# Nanobody substitutions against a molybdopterin synthase sulfur carrier subunit

The surface this nanobody covers combines β-strands bearing aromatic and charged side chains, a loop rich in acidic residues, and a largely nonpolar helical region. It belongs to the molybdopterin synthase sulfur carrier subunit from Actinomycetota. All structures and binding outcomes here are computed predictions, and none has been measured.

Target sequence: MRVAAAALWVDMAVDGIGLLTGRPAGFDREVSPYTGPMAVLRLFASVRVAAGTGKLNIPGNTVGDVLTAASHKFGDEYAGVAANCRVWLNGESADPADAVTDDDEVALLPPVSGG

Starting nanobody: QVQLQESGGGLVQAGGSLRLSCAASGRTFSRLSLGWYRQAPGKEREFVATIRRHGDTEYADSVKGRFTISRDNAKNTVYLQMNSLKPEDTAVYYCAAYRFIWSDDPGGQIPKRAYWGQGTQVTVSS

This is the structural model for those sequences.
């Protein structure tokens, strides 16, 4: 795993916090009495296209909850593409049972070509 | 929010050992990646070691084989065991905590929302 270059960027990422907050004007969390965590869902390549967005806040107590909520939000075409993606939690390979807290990143990356 | 406090620094002769500790406050410690950085007088802060929340480690080439990073989530503490110390290891050592995220074009992972400790001085005499 290539981590050394990422670790060297710690000071630079602080200045980029605004770029990584995914809540533009006009986007609201669903209005509900939900009191659990909201993850940042990042979608890349074909799964981004299927969803029509690359970044959103989404509720869930686990990675599995987040993935299910996303599939309900975006529908069956998205869900089919998402099923083939590798799932990451805060830059590490994730399992559906992994716990999620506020500001955690769940990322879906489609398979590498040729693989 | 995470607050970090380093300890364990001091004066040691070349060839000696020290163990640095960094105590964290906050409920999210076990979910963060942690690292040690150092800054010698007149130099930029440089990477020393990092440990991910699931235990994967990475080290700067200059410390591989001599330094070991570890974490104890029950005590909200990260450690740096420094063996075979050399005068060039003299620096202020900083503890850092962060999350990795994917860059917007996924060429790699970058740290986000880094928290820093106050630093602890390590001085290695000849």
């Amino acid at each position: 795993m290539r981590v050394a270059a990422a670790a060297l960027w710690v000071d630079m990422a602080v200045d980029g916090i605004g770029l990584l907050t995914g809540r533009p004007a006009g986007f609201d969390r669903e209005v509900s009495p939900y009191t659990g965590p909201m993850a940042v869902l990042r979608l890349f390549a074909s799964v981004r296209v299927a969803a029509g967005t690359g970044k959103l806040n989404i509720p869930g107590n686990t990675v599995g909850d987040v993935l299910t909520a996303a599939s309900h939000k975006f529908g069956d075409e998205y869900a089919g593409v998402a099923a083939n993606c590798r799932v990451w939690l805060n830059g590490e390979s994730a399992d559906p049972a992994d716990a999620v807290t506020d500001d955690d990143e769940v990322a879906l990356l489609p398979p590498v070509s040729g693989g | 929010q995470v607050q970090l406090q380093e300890s364990g620094g001091g004066l040691v002769q070349a060839g000696g050992s020290l163990r640095l500790s960094c105590a964290a406050s906050g409920r999210t410690f076990s979910r963060l990646s942690l690292g040690w950085y150092r800054q010698a007088p007149g130099k930029e802060r440089e990477f020393v070691a990092t440990i991910r929340r699931h235990g994967d480690t990475e080290y700067a080439d200059s410390v591989k084989g001599r330094f070991t990073i570890s974490r104890d989530n029950a005590k909200n503490t990260v450690y740096l065991q420094m063996n075979s110390l050399k005068p060039e290891d003299t620096a202020v050592y900083y503890c850092a905590a962060y999350r990795f995220i994917w860059s917007d074009d996924p060429g790699g992972q970058i740290p986000k929302r880094a928290y820093w400790g106050q630093g602890t001085q390590v001085t290695v005499s000849s």

Each trial modifies the working design, the best variant so far, and is compared with it. Substitutions are always in the binder, whose three recognition loops are called CDR1, CDR2 and CDR3.

## Trial 1: Phenylalanine in place of Ile110

Ile110, in CDR3, has no consistent contact with the target. With phenylalanine in its place, predicted binding is greatly reduced, and the working design stands. The variant cannot be placed reliably on the target. Direct contacts do not explain this, though the larger ring may disturb the loop's shape.

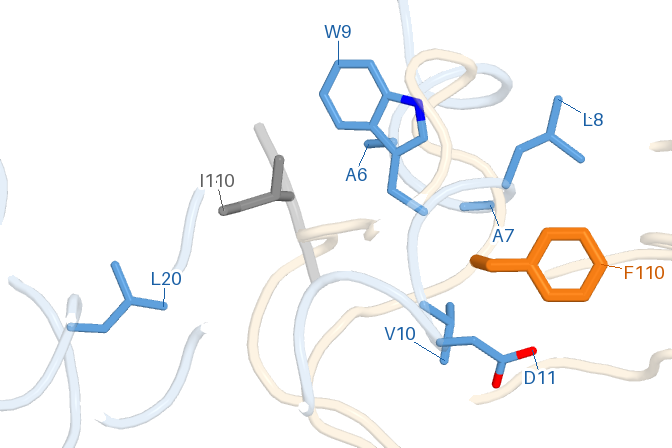
Phenylalanine (new, orange) in place of Ile110 (old, gray) is overlaid near target Ala7, Leu8 and Trp9 (blue). These views use one predicted model apiece and draw its polar contacts as dashes; only those that persist from model to model count as bonds in the text.

## Trial 2: Isoleucine in place of Trp102

Trp102, in CDR3, rests against target Phe44, Trp88, Ala107 and Leu109, while its backbone hydrogen-bonds to target Arg42 and Glu105. Isoleucine is substituted, and the predicted outcome is a steep decline in binding, so tryptophan stays. No dependable pose emerges. Isoleucine is also hydrophobic, but is probably too small to cover this broad patch.

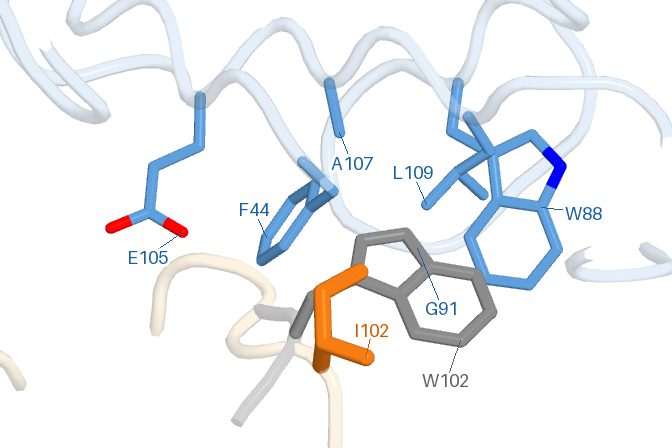
Isoleucine in place of Trp102 is shown with target Phe44, Trp88, Ala107 and Leu109.

## Trial 3: Serine in place of Phe100, glutamate in place of Pro106

In CDR3, Phe100 touches target Val3 and Pro106 touches target Phe44. Serine and glutamate at these positions make for a worse predicted binder, and neither is kept. The variant's contacts are uncertain. Both substitutions put polar groups where nonpolar contacts were, so either could be responsible.

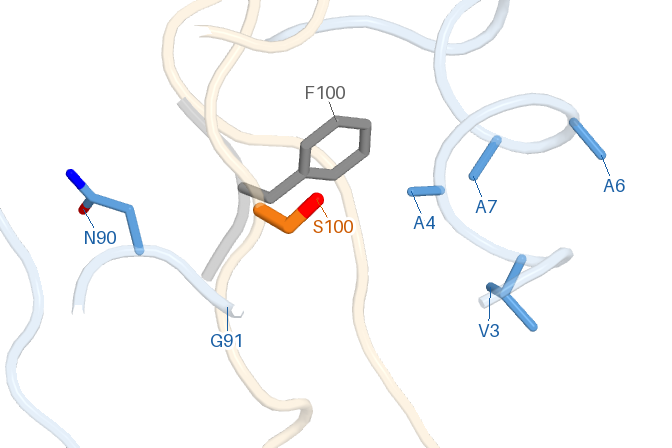
Serine in place of Phe100 is shown with target Val3, Ala4 and Gly91.

## Trial 4: Histidine in place of Arg52, valine in place of Lys112

Arg52, in CDR2, hydrogen-bonds to the backbone of target Gly91 and lies against Glu92. Lys112, in CDR3, has no regular partner. Once both are replaced, binding is expected to fall below that of the working design, which is retained. The pose is unresolved. Histidine may lack the reach and charge to engage the acidic loop, but its effect cannot be separated from valine's.

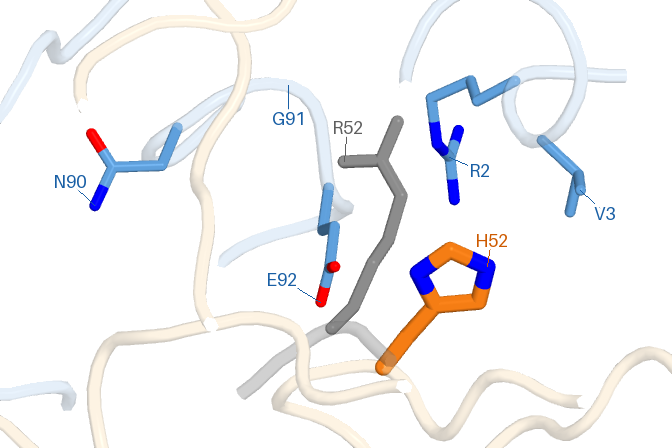
Histidine in place of Arg52 is shown with target Gly91 and Glu92.

## Trial 5: Leucine in place of His54

His54, in CDR2, touches target Glu92 and hydrogen-bonds to it. Predicted binding strength for the leucine variant is higher, and it becomes the working design. The binder shifts, with Leu54 lying against Glu92 and hydrogen-bonding to it through its own backbone. A polar side chain therefore seems unnecessary here, since the main chain can supply the bond.

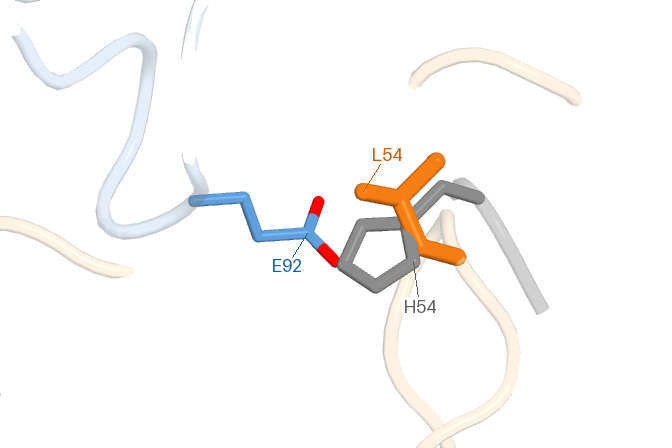
Leucine in place of His54 is shown with target Glu92.

## Trial 6: Tyrosine in place of Arg53, serine in place of Arg113

Arg53, in CDR2, forms a salt bridge with target Glu92, and Arg113, in CDR3, forms one with target Asp103. With both substitutions applied, modelled binding is sharply reduced, and the pair is set aside. No trustworthy pose results. Losing positive charge beside an acidic loop is a plausible cause, although each position's share is unknown.

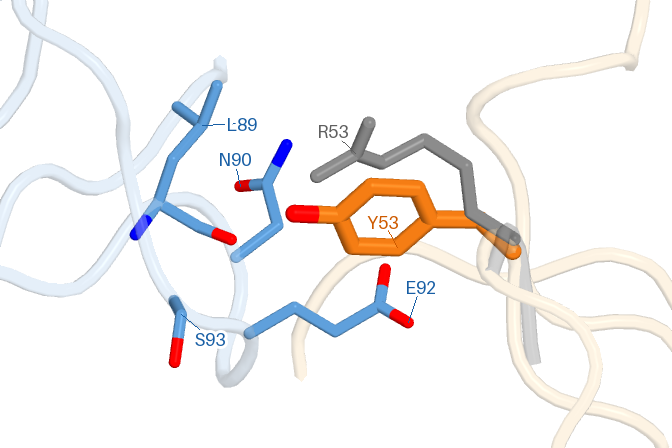
Tyrosine in place of Arg53 is overlaid near target Leu89, Glu92 and Ser93.

## Trial 7: Threonine in place of Arg31

Arg31, in CDR1, forms a salt bridge with target Asp104. Threonine is substituted, and the outcome is a large improvement in predicted binding. It joins Leu54 in the working design.

The pose shifts. Thr31 hydrogen-bonds to target Thr101 and Asp104, sits against the latter, and bonds through its backbone to Asn90. Binder Arg53 also gains contact with target Leu89 and hydrogen bonds to the backbones of Leu89 and Glu92. The shorter side chain may let both binder loops settle more snugly, outweighing the lost salt bridge.

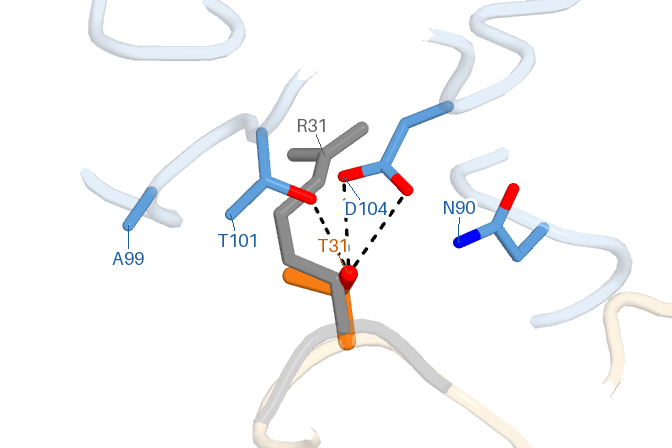
Threonine in place of Arg31 is overlaid near target Asn90, Thr101 and Asp104.

## Trial 8: Glycine in place of both Pro106 and Arg113

In CDR3, Pro106 rests on target Phe44, and Arg113 now hydrogen-bonds to the backbone of target Met12. The two glycines make for a better predicted binder, and both are carried forward.

Gly106 only grazes target Phe44 and Leu109, and Gly113 only brushes Leu19. Elsewhere, binder Phe47 gains contact with target Ala6, and binder Ala114 with target Leu8. Glycine's backbone freedom may help the binder settle against the helix, but neither substitution can be credited alone.

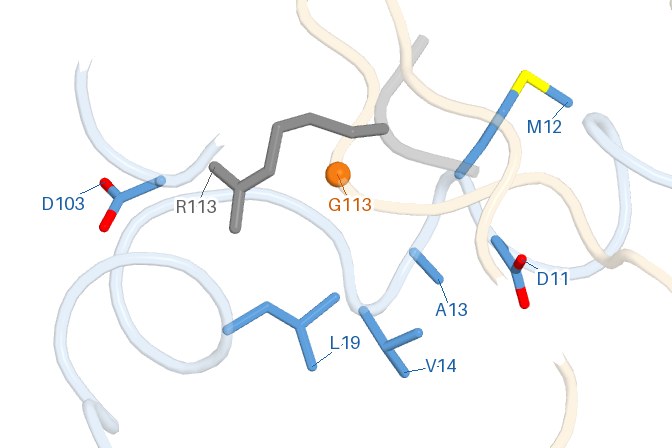
Glycine in place of Arg113 is shown with target Met12, Leu19 and Asp103.

## Trial 9: Leucine in place of Asp105

Asp105, in CDR3, makes only glancing contact with target Phe44. Once leucine replaces it, binding is expected to drop far below that of the working design, so aspartate stays. The variant has no reliable placement. So faint a contact does not explain the loss, and aspartate may instead support the loop's conformation.

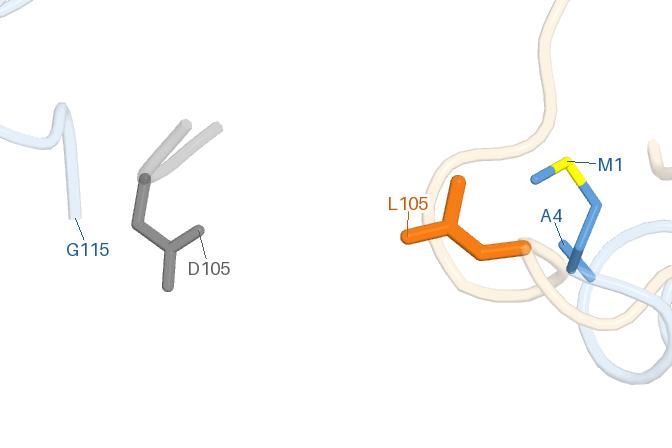
Leucine in place of Asp105 is overlaid near target Met1, Ala4 and Gly115.

## Trial 10: Asparagine in place of Thr31, leucine in place of Pro111

Thr31 bonds to target Asn90, Thr101 and Asp104, while Pro111, in CDR3, lies against target Ala4 and Leu8. Computed binding strength for the variant seems about level with the working design, which is kept.

Asn31 preserves the bonds to Asn90 and Asp104 and trades Thr101 for the backbone of Ala99. Leu111 finds no lasting partner, binder Tyr37, Phe47 and Phe100 lose contacts with the helix, and binder Lys112 nears the like-charged target Lys55. The contacts do not explain why these setbacks cost so little.

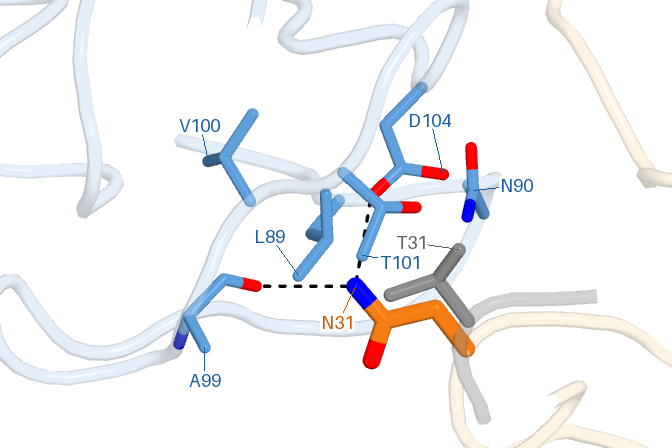
Asparagine in place of Thr31 is shown with target Asn90, Ala99, Thr101 and Asp104.

## Trial 11: Leucine in place of Gly106

Gly106 lightly touches target Phe44 and Leu109. With leucine there, predicted binding is greatly reduced, and glycine remains. Leu106 makes no sustained contact, and binder Phe47, Trp102 and Trp116 lose touch with target Ala6, Ala107 and Met12, respectively. Glycine and proline both suit turns, so leucine may distort a bend that positions other residues.

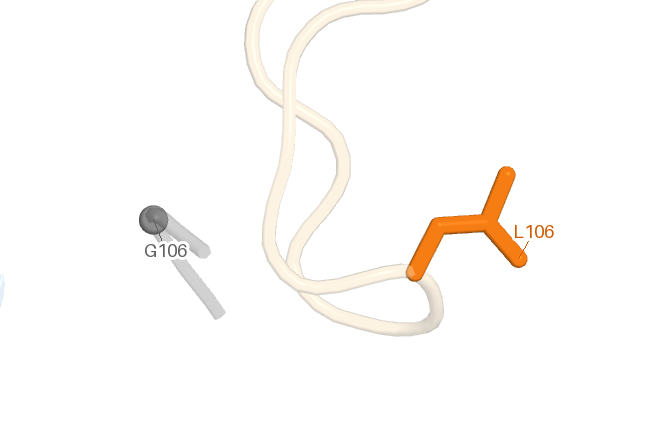
Leucine in place of Gly106 is shown in overlay, with no target residue near enough to draw.

## Trial 12: Tyrosine in place of Ser103, histidine in place of Tyr115

In CDR3, the backbone of Ser103 hydrogen-bonds to target Arg42, and Tyr115 leans on target Leu20. Both are replaced, and the outcome is essentially no change in predicted binding. Neither substitution is adopted.

In a shifted pose, Tyr103 meets target Arg2 and His115 skims Gly18. The binder gains contacts with target Met1, Arg2 and Val10 while losing others with Ala5 and Trp9, an exchange that may roughly balance.

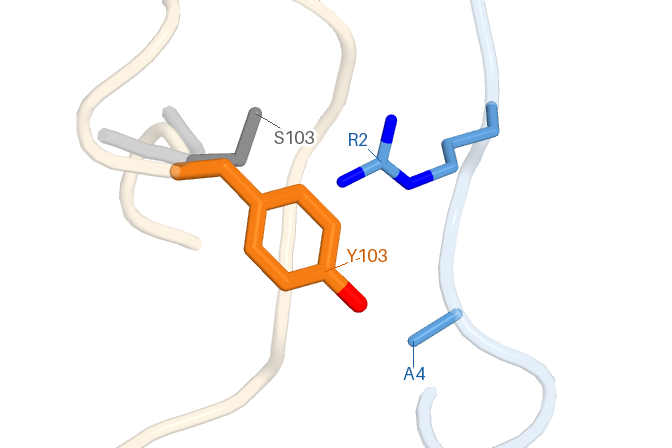
Tyrosine in place of Ser103 is shown with target Arg2 and Ala4.

## Trial 13: Aspartate in place of Tyr59

Tyr59, in CDR2, just reaches target Arg2. Aspartate makes for a practically unchanged binder in the prediction, and tyrosine is retained. Asp59 has no stable target contact, although binder Glu58 gains a salt bridge with Arg2. Position 59 appears peripheral.

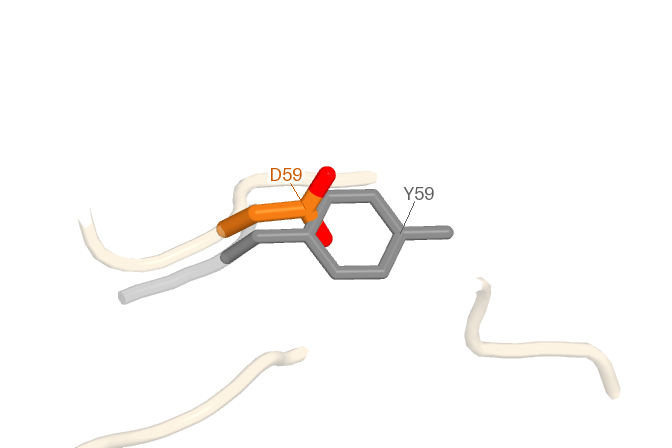
Aspartate in place of Tyr59 is shown, with no target residue near enough to draw.

## Trial 14: Phenylalanine in place of Trp102

Trp102 still covers target Phe44, Trp88, Ala107 and Leu109, with backbone bonds to Arg42 and Glu105. Once phenylalanine takes its place, binding is expected to decrease steeply, so the working design stands. The new contacts cannot be assigned with confidence. Taken with the isoleucine result, this suggests that being hydrophobic or aromatic is not enough, and that the patch needs tryptophan's larger double ring.

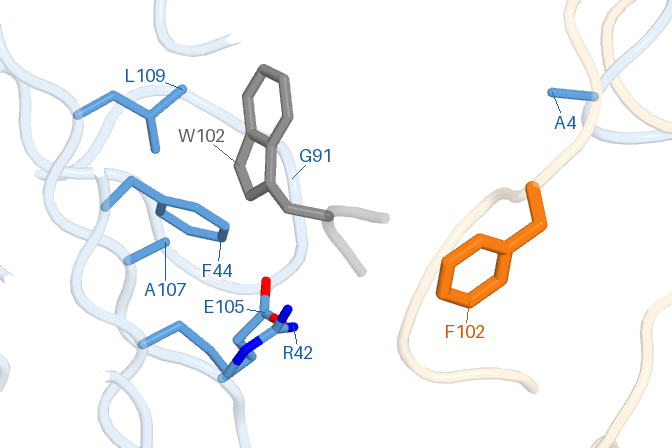
Phenylalanine in place of Trp102 is overlaid near target Phe44, Ala107 and Leu109.

## Trial 15: Tyrosine in place of Ser103

Ser103, whose backbone bonds to target Arg42, is now replaced alone. Predicted binding strength seems about level with the working design, and serine stays. The pose shifts, and Tyr103 again meets target Arg2. Binder Tyr37 and Phe47 trade contacts at target Ala5 and Leu8 for others at Ala6 and Ala7, while binder Trp102 reaches target Met1. The interface appears to absorb tyrosine by rearranging.

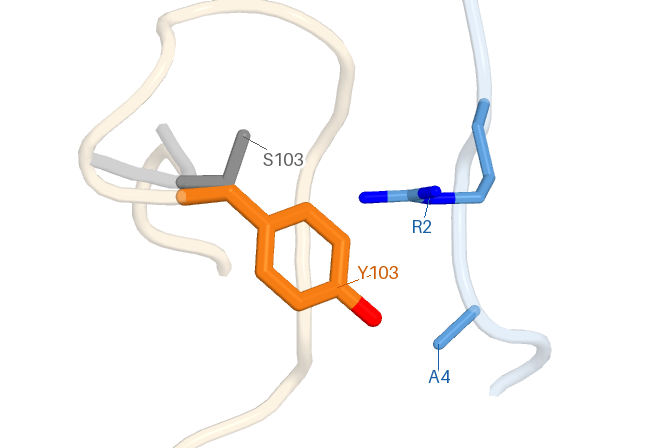
Tyrosine in place of Ser103 is shown beside target Arg2 and Ala4.

## The final design

The best design overall is that of trial 8, predicted to bind far better than the start and with a confidently modelled interface. It carries threonine in place of Arg31, leucine in place of His54, and glycine in place of both Pro106 and Arg113.

Final sequence: QVQLQESGGGLVQAGGSLRLSCAASGRTFSTLSLGWYRQAPGKEREFVATIRRLGDTEYADSVKGRFTISRDNAKNTVYLQMNSLKPEDTAVYYCAAYRFIWSDDGGGQIPKGAYWGQGTQVTVSS

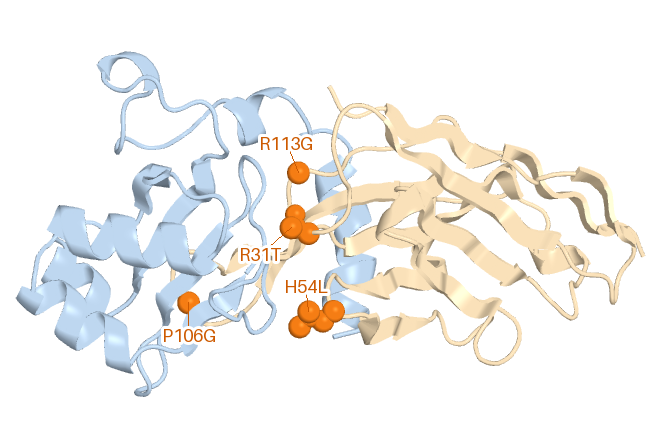
The final complex shows the target in pale blue, the binder in pale orange, and side chains that differ from the start as orange spheres.

## What this target wants from a binder

On the target's strands, the predictions favor tryptophan at binder position 102, covering the hydrophobic patch, with binder Asp104 pairing with target Arg42 nearby.

At the acidic loop, they favor a short hydrogen-bonding side chain at binder position 31 and leucine over histidine at 54. Binder Arg52, Arg53 and Arg99 supply positive charge and hydrogen bonds, though none is tested alone.

The helical region meets mostly aromatic and nonpolar binder residues: Phe100 and Pro111 in CDR3, and Tyr37, Phe47 and Trp116 in the framework. The predictions also favor glycines at 106 and 113, taken as a pair.

They argue against shrinking binder Trp102, placing leucine at 105 or 106, or placing phenylalanine at 110. Those last three positions hardly contact the target, so a CDR3 residue with few contacts should not be assumed free to change.